# Nanobody replacements against a CMP/dCMP-type deaminase domain protein

The target is a CMP/dCMP-type deaminase domain-containing protein from a Pseudomonadota bacterium; the sequence may be one domain of it.

Target sequence: MMNRDTKYLNQAFELAKSVEPVRGARVAAILVHKKYVVGYGYGHMKSHPFQSKYKKNPEAVFFHAETHAIKNALRSIDVEDLRNCTLYVARARMGDGKSKYRRWRTGLAKPCPGCAKCIEDFDVNRVVYTENE

Starting nanobody, numbered sequentially along the chain: QVKLEESGGGSVQAGGSLRLSCAASGHSLDFRIIGWFRQVPGKEREGVARIYDFSGSTWYADSVRDRFTISQDNAKNTVYLQMNSLKLEDTAIYYCTLRSQYVSLRRKSYIVWGQGTQVTVSS

Predicted complex (target, then binder):
């Protein structure tokens, strides 16, 4: 039986497998309030003012999974509720090997400094991320 | 492991000021959240203020916003809570906390509590 963190991190991983890679990476995030997913996010090529506030690179045209999930959650929860949320961030990659033995594996999804600042600015309670498998 | 030592509590008249200190020692993880909770006997603990180790971002409860300031001294692993314009309802035991914000299935979360320091505001 999976605990809550394993359950939601697996959900983020499944979402990550389904998104188009950006610069070779498939990353997704799920924001959970109590027992409900309140925001989904994924890395994709899109310029957005919300992400621009947290970029470290001025030529970035990439919406990060973490910031995307937070932006989407704010459609359904109040900003002050983010302190009670857990953000699950997952990276999916296809393993190295012959196609017969290739399988999805987790990649390192620790938020970058820009996303970390966003997460902290919005007082997100906790972040759970995948590590390289 | 990580130990927290609080100081600076005491008695003060309404309108006065106090500064609480929280010194952390021992091994600590990156991306820590250091903060203050308070508790009035018979009531649940409530969060007062916190500071995010990485960015320096702060959060305050509405009841203390603009009166309390949390800050950190990076060189000394110490966090301060400056409490100004104190009110009778600020009377409580104040607890310093330190917790991990970033975890993985291999890296468990943890929280450490200080012993608490009494703040008493009188008229």
């Amino acid at each position: 039986m999976m605990n809550r963190d394993t359950k939601y991190l697996n959900q983020a991983f499944e979402l990550a497998k389904s998104v188009e890679p950006v610069r070779g990476a498939r990353v997704a995030a799920i924001l959970v309030h109590k027992k409900y997913v309140v925001g989904y996010g994924y890395g994709h090529m899109k310029s957005h003012p919300f992400q621009s506030k947290y970029k470290k690179n001025p030529e970035a045209v990439f919406f990060h999974a973490e910031t995307h999930a937070i932006k989407n959650a704010l459609r359904s929860i109040d900003v002050e509720d983010l302190r009670n949320c857990t953000l699950y961030v997952a990276r999916a990659r296809m393993g190295d090997g012959k196609s017969k033995y290739r399988r999805w594996r987790t990649g390192l999804a620790k938020p970058c400094p820009g996303c970390a600042k966003c997460i902290e600015d919005f007082d997100v309670n906790r972040v759970v991320y995948t590590e390289n498998e | 492991q990580v130990k927290l030592e609080e100081s600076g509590g005491g008695s003060v008249q309404a309108g006065g000021s106090l500064r609480l200190s929280c010194a952390a020692s021992g091994h600590s993880l990156d991306f820590r959240i250091i903060g203050w909770f308070r508790q009035v006997p018979g009531k649940e603990r409530e969060g007062v203020a916190r500071i995010y180790d990485f960015s320096g971002s702060t959060w305050y409860a509405d009841s203390v916003r603009d009166r309390f300031t949390i800050s950190q001294d990076n060189a000394k692993n110490t966090v301060y809570l400056q409490m100004n314009s104190l009110k009778l309802e600020d009377t409580a035991i104040y607890y310093c906390t330190l917790r991990s914000q970033y975890v993985s299935l291999r890296r468990k979360s943890y929280i450490v509590w200080g012993q608490g320091t009494q703040v008493t505001v009188s008229s």

Every structure and every outcome on this page is computed, not measured: the effects are read from predicted models, judged at the binding interface.

## Gln101Ser

If the starting binder, the first reference, is edited by Gln101Ser, it is predicted to bind the target less strongly. Gln101 sits in CDR3, where its side chain hydrogen-bonds to the backbone of the target's Val124 while its own backbone pairs with the target's Val127. Ser101 keeps the backbone pairing but loses the bond to Val124. The shorter serine side chain probably cannot span the same distance. Elsewhere, the binder's Ser57 loses its packing on Glu120, and its Arg107 comes close to Lys110, a like charge. The reference stays as it was.

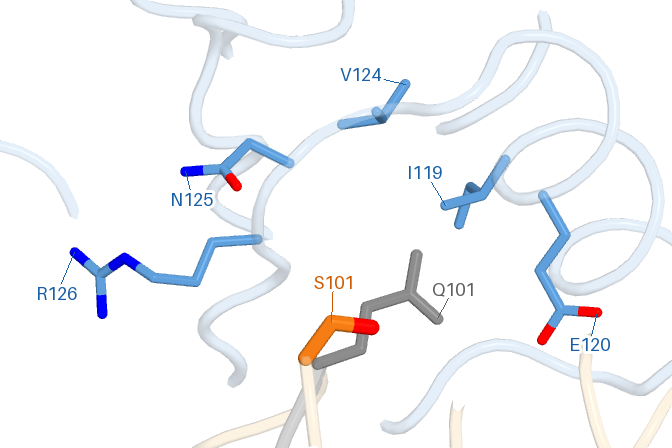
Close-up of Gln101Ser, with the old side chain in gray, the new one in orange and target residues including Val124, Asn125 and Arg126 in blue. These views use one predicted model apiece and draw its polar contacts as dashes; the text follows the consensus of the predictions, so the two can differ.

## Arg106Asp

Against the reference, Arg106Asp is predicted to leave a poorer binder. Arg106, in CDR3, packs on the target's Glu131, forms a salt bridge with it and hydrogen-bonds to the backbone of Asn132. Asp106 has only marginal contact with Glu131 and none of those bonds. The likely reason is charge: arginine attracts Glu131, whereas aspartate carries the same negative charge and should be repelled. Ser57 also loses its packing on Glu120. The starting design remains the reference.

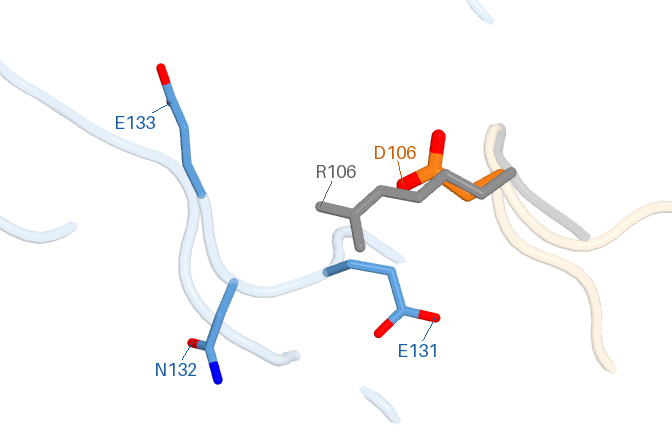
Close-up of Arg106Asp beside the target's Glu131, Asn132 and Glu133.

## Arg50Gly

What happens to predicted binding with Arg50Gly is that it goes down, by a large margin. Arg50, in CDR2, forms a salt bridge with the target's Asp123, although it also lies near Arg83, which has the same charge. With Gly50, the model no longer settles on a reliable placement, so no new contacts can be read. Glycine has no side chain to carry a charge, and losing the attraction to Asp123 plausibly costs more than is gained by relieving the repulsion from Arg83. This replacement is not carried forward.

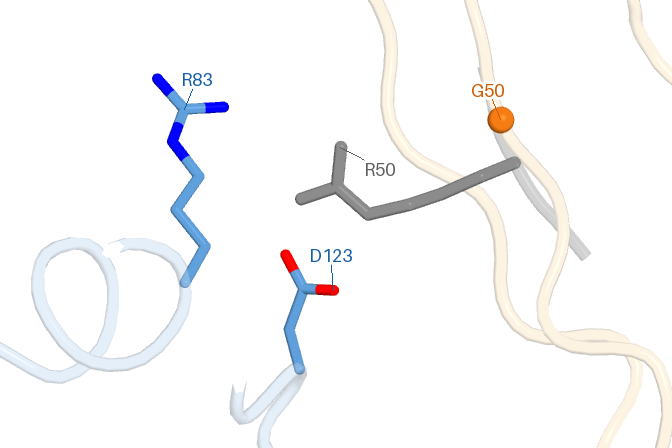
Close-up of Arg50Gly, with the target's Arg83 and Asp123.

## Phe54Arg, Gln101Ser, Val103Ile and Arg107Glu

If the reference is edited by these four replacements together, it is predicted to bind the target less strongly. In CDR2, Phe54 packs on the target's Pro113, Ala116 and Glu120; Arg54 only grazes Pro113. In CDR3, Ser101 again lacks the bond to the backbone of Val124. Ile103 keeps what Val103 has: backbone pairing with Val127 and Tyr129, and packing on Val128. Arg107 forms a salt bridge with Glu131, while Glu107 places a like charge beside it, a probable source of repulsion.

There are side effects too. The binder's Tyr102 gains a hydrogen bond to Glu120, but Tyr52 loses packing on Asp123 and Ser55 loses its backbone hydrogen bond to Glu120. The drop belongs to the group and cannot be assigned to one member. The reference is unchanged.

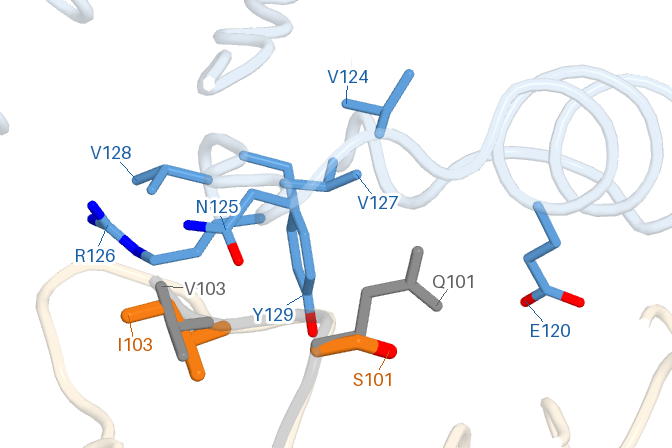
Close-up of Val103Ile and Gln101Ser from this set, with target residues from Val124 to Tyr129 and Glu120.

## Val103Pro

Against the reference, Val103Pro is predicted to leave a much poorer binder. Val103 lies in the middle of CDR3, its backbone pairing with the target's Val127 and Tyr129 and its side chain packing on Val128. With Pro103, the predicted placement becomes unreliable and these contacts cannot be confirmed. Proline is poorly suited to backbone pairing, which probably explains much of the loss at a position that depends on it. The starting design is kept.

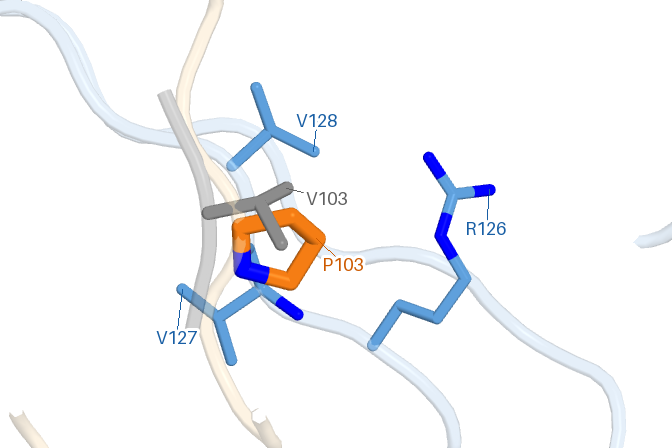
Close-up of Val103Pro, with the target's Arg126, Val127 and Val128.

## Gly56Asp, Trp59Asp, Val103Asn and Ser104Val

What happens to predicted binding with this set is that it goes down, again by a large margin. In the reference, Gly56 of CDR2 lies at the edge of the target's Glu120, and Trp59 packs on Arg83 and Asp123. In CDR3, Val103 pairs through its backbone with Val127 and Tyr129 and packs on Val128, while Ser104 packs on Tyr129 and Glu131 and hydrogen-bonds to Glu131.

The edited binder has no dependable predicted placement, so none of the new side chains can be given contacts. Two new aspartates near the acidic Glu120 and Asp123 may contribute through repulsion, but the four replacements are not separated. None is carried forward.

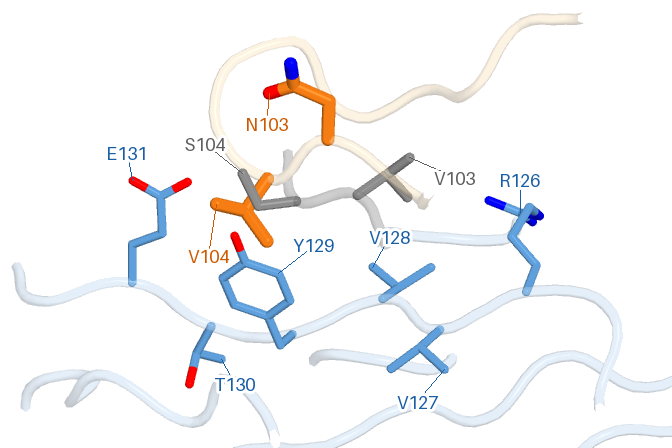
Close-up of Val103Asn and Ser104Val laid onto the earlier design's pose, with target residues Arg126 to Glu131.

## Ser57Tyr

If the reference is edited by Ser57Tyr, it is predicted to bind the target far less strongly. Ser57, in CDR2, packs on the target's Glu120 and hydrogen-bonds to Asp121. Once Tyr57 takes its place, the model gives no trustworthy placement. Tyrosine also has a hydroxyl group, so polarity alone is an unlikely explanation; its much greater size probably does not fit where a small serine sits close to the target. The reference stays in place.

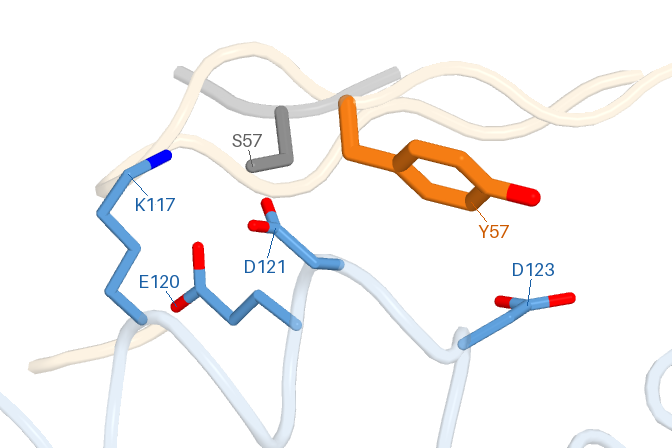
Close-up of Ser57Tyr, with the target's Lys117, Glu120, Asp121 and Asp123.

## Tyr52Phe, Phe54Tyr, Ser104Thr and Arg106Tyr

Against the reference, this set is predicted to leave a poorer binder. Tyr52 packs on the target's Glu120 and Asp123 and hydrogen-bonds to Asp123; Phe52 keeps only the packing on Glu120. Tyr54 gains a hydrogen bond to the backbone of Pro111 and still packs on Pro113 and Ala116, but gives up Phe54's packing on Glu120. Thr104 preserves all the contacts of Ser104 with Tyr129 and Glu131.

Arg106 loses its salt bridge with Glu131 and its bond to the backbone of Asn132, since Tyr106 makes only slight contact with Glu131. Ser57 also stops packing on Glu120. The loss of a positive charge facing Glu131 is a plausible contributor, though the set does not isolate it. The starting design is still the reference.

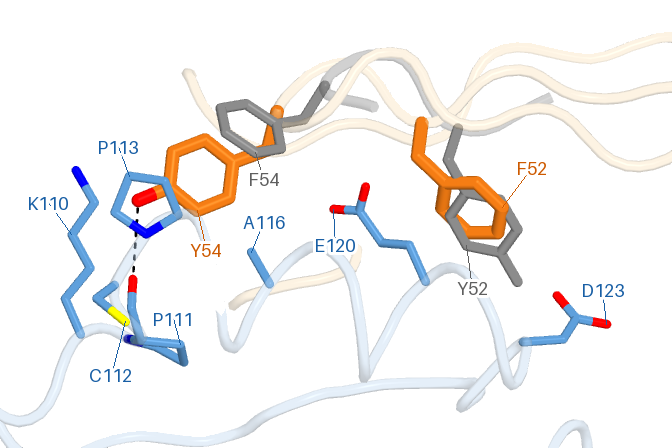
Close-up of Phe54Tyr and Tyr52Phe from this set, with target residues including Pro111, Pro113, Ala116, Glu120 and Asp123.

## Leu105Pro

What happens to predicted binding with Leu105Pro is that it goes up, and by a large margin. Leu105, in CDR3, packs on the target's Asp5 and Leu9. Pro105 packs instead on Met1 and Glu131. Nearby, Val103 loses its packing on Val128, and Arg107 comes close to the like-charged Lys110. These contacts are exchanged rather than clearly improved, so they do not explain so large a gain. Pro105 is carried forward, and the edited binder becomes the new reference.

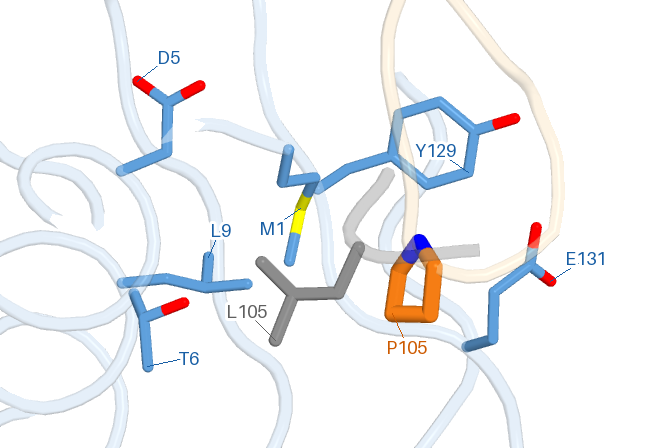
Close-up of Leu105Pro, with target residues including Met1, Asp5, Leu9 and Glu131.

## Ser28Thr, Ile33Val, Phe54Arg and Val103Ile

If the new reference is edited by these four replacements, it is predicted to bind the target more strongly. Position 28, in CDR1, has no lasting target contact before or after. Ile33, also in CDR1, lies at the margin of Asn125, and Val33 loses even that. Arg54 keeps Phe54's packing on Pro113 and Ala116 but not on Glu120. Ile103 retains the backbone pairing with Val127 and Tyr129, and trades Val103's packing on Met1 for packing on Arg126 and Val128; its slightly larger greasy side chain may help there.

Tyr102 gains a hydrogen bond to Glu120 but loses packing on Tyr129, and the binder's Asp30 loses a salt bridge with Lys110. The gain belongs to the set as a whole. All four replacements are carried forward alongside Pro105.

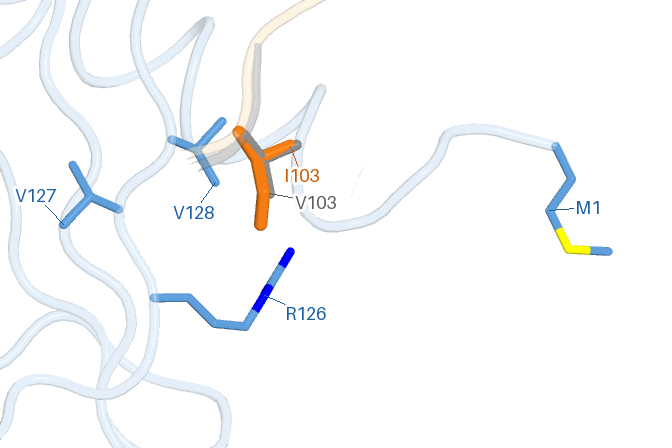
Close-up of Val103Ile from this set, with the target's Met1, Arg126, Val127 and Val128.

## Tyr102Phe

Against the updated reference, Tyr102Phe is predicted to leave a poorer binder. Tyr102, in CDR3, packs on the target's Pro111 and Val127 and hydrogen-bonds to Glu120. Phe102 keeps that packing and adds Ala116 and Ile119, but it has no hydroxyl group and loses the bond to Glu120. The polar contact therefore appears to be worth more than the extra greasy packing. Tyr102 stays.

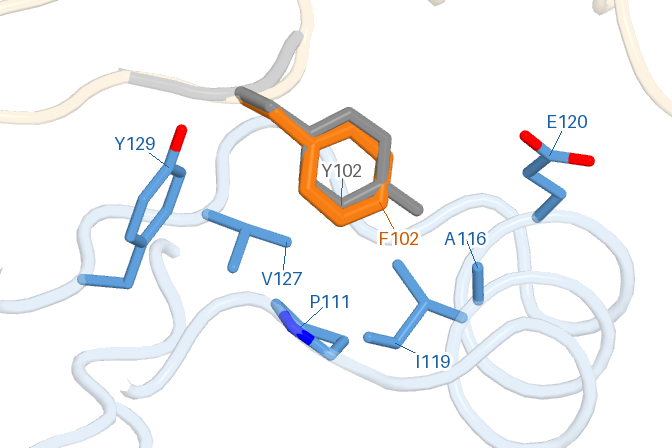
Close-up of Tyr102Phe, with target residues including Pro111, Ala116, Ile119, Glu120 and Val127.

## Pro105His

What happens to predicted binding with Pro105His is that it goes down sharply. Pro105 now has only light contact with the target's Tyr129 and Glu131. His105 makes many more contacts: it packs on Leu9, Thr130 and Glu131, pairs through its backbone with Tyr129, and hydrogen-bonds to the backbone of Glu131. In exchange, Arg106 loses its packing on Glu131, and Arg107 moves out of range of Lys110. The contacts do not account for the size of the fall. Pro105 is retained.

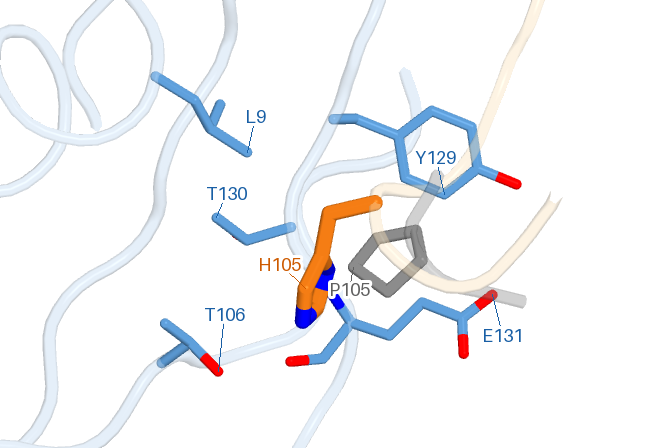
Close-up of Pro105His, with target residues including Leu9, Tyr129, Thr130 and Glu131.

## Arg50Lys, Gln101Trp, Tyr102Phe and Ile103Leu

If the reference is edited by this set, it is predicted to bind the target far less strongly. The residues being replaced provide the salt bridge from Arg50 to Asp123, the bond from Gln101 to the backbone of Val124, the bond from Tyr102 to Glu120, and backbone pairing by positions 101 and 103. The edited binder has no reliable predicted placement, so the fate of each contact is unknown.

Lys50 keeps the positive charge, whereas Trp101 is much bulkier than glutamine and may crowd the site. That remains a guess, because the four are not separated. The reference is unchanged.

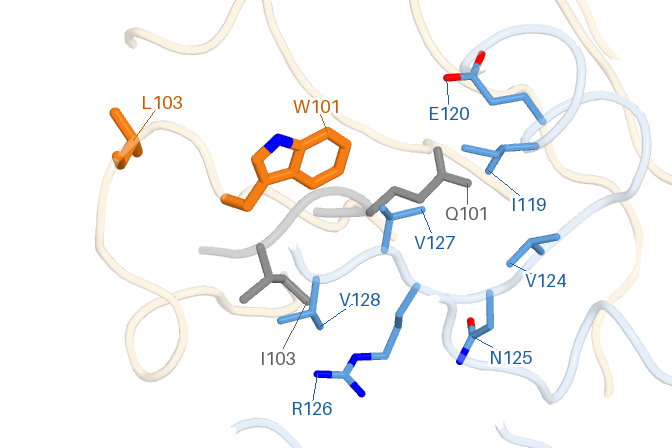
Close-up of Gln101Trp and Ile103Leu laid onto the earlier design's pose, with target residues including Val124, Arg126, Val127 and Val128.

## Ser104Gln

Against the reference, Ser104Gln is predicted to leave a much poorer binder. Ser104, in CDR3, packs on the target's Tyr129 and Glu131 and hydrogen-bonds to Glu131. Gln104 keeps all of this and adds a hydrogen bond to Tyr129. Tyr102 also gains packing on Tyr129, and Arg107 is no longer close to Lys110. On contacts alone this looks like an improvement, so the large predicted loss goes unexplained. Ser104 is kept.

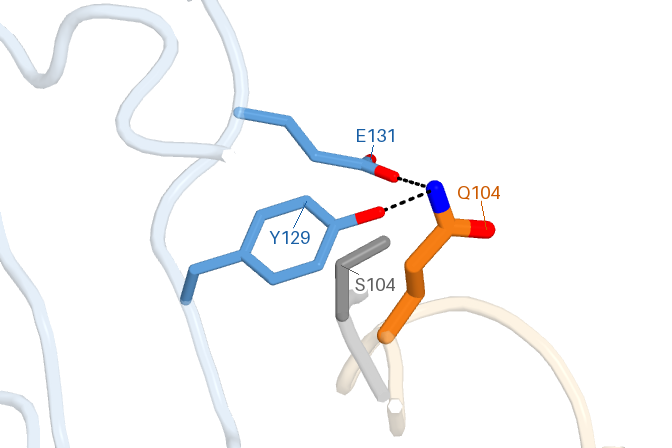
Close-up of Ser104Gln, with the target's Tyr129 and Glu131.

## Phe31Glu

What happens to predicted binding with Phe31Glu is that it goes up. Phe31, in CDR1, packs on the target's Lys110; Glu31 forms a salt bridge with it. Opposite charges offer a likely reason, since a neutral phenylalanine cannot make that attraction. Ser57 gains packing on Asp121, while Ser55 loses packing on Glu120 and Arg54 comes near the like-charged Lys110. Glu31 is carried forward, giving a new reference.

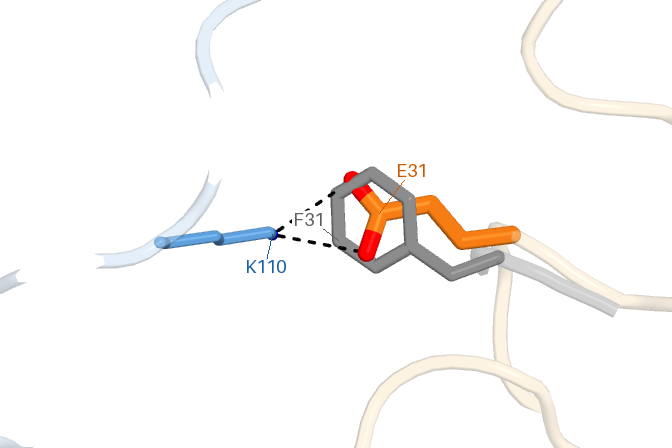
Close-up of Phe31Glu, with the target's Lys110.

## Tyr102Gln

If the latest reference is edited by Tyr102Gln, it is predicted to bind the target far less strongly. Gln102 still packs on the target's Pro111 and Val127, and adds Tyr129, but the hydrogen bond from Tyr102 to Glu120 is gone. Glutamine also lacks an aromatic ring, which may make its packing less effective. Arg54 loses its hydrogen bond to the backbone of Pro111 and its closeness to Lys110, and Ser55 loses packing on Lys117. Tyr102 is retained.

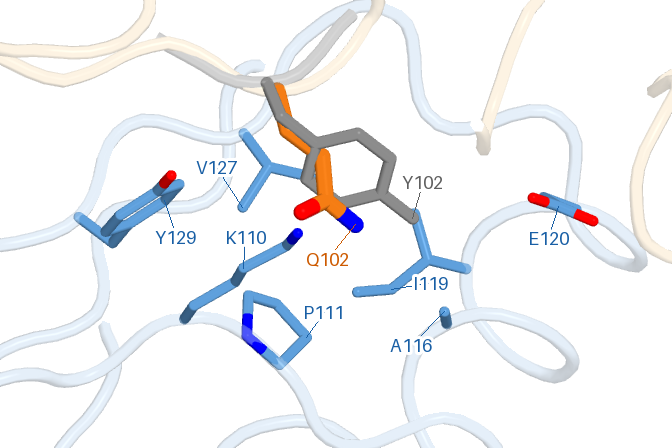
Close-up of Tyr102Gln, with target residues including Lys110, Pro111, Glu120, Val127 and Tyr129.

## The resulting design

The best design is the one reached with Phe31Glu. It also carries Ser28Thr, Ile33Val, Phe54Arg, Val103Ile and Leu105Pro, and is predicted to bind far more strongly than the starting nanobody.

Final sequence: QVKLEESGGGSVQAGGSLRLSCAASGHTLDERVIGWFRQVPGKEREGVARIYDRSGSTWYADSVRDRFTISQDNAKNTVYLQMNSLKLEDTAIYYCTLRSQYISPRRKSYIVWGQGTQVTVSS

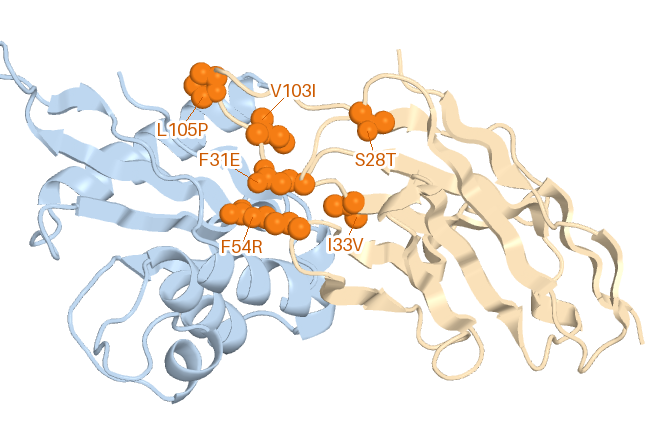
The whole final complex, with the target in pale blue, the binder in pale orange and the side chains that differ from the start as orange spheres.

## What this target wants from a binder

The predictions favor matching the target's charges. An acid at position 31 suits Lys110 better than phenylalanine does. Arginine at 50 suits Asp123, and glycine there is heavily penalized. Arginine at 106 suits Glu131, and aspartate there is worse. New acids facing Glu120, Asp123 or Glu131 are best avoided.

In the middle of CDR3, the predictions favor a residue at 103 that supports backbone pairing with Val127 and Tyr129. Valine and isoleucine both do so, while proline fares far worse; isoleucine's own benefit is unproven because it arrives only in sets. Gln101 is favored over serine for its reach to the backbone of Val124. Tyr102 is favored over both phenylalanine and glutamine, which points to a ring combined with a hydrogen bond to Glu120.

Size matters at position 57, where serine is favored and tyrosine is not. Serine at 104 is strongly favored over glutamine, and proline at 105 over leucine and histidine, though contacts explain neither preference. Arg54 appears in one weaker set and one stronger set, so its own value remains open. Added contacts alone are a poor guide here: His105 and Gln104 both gain them and are still predicted to bind far less strongly.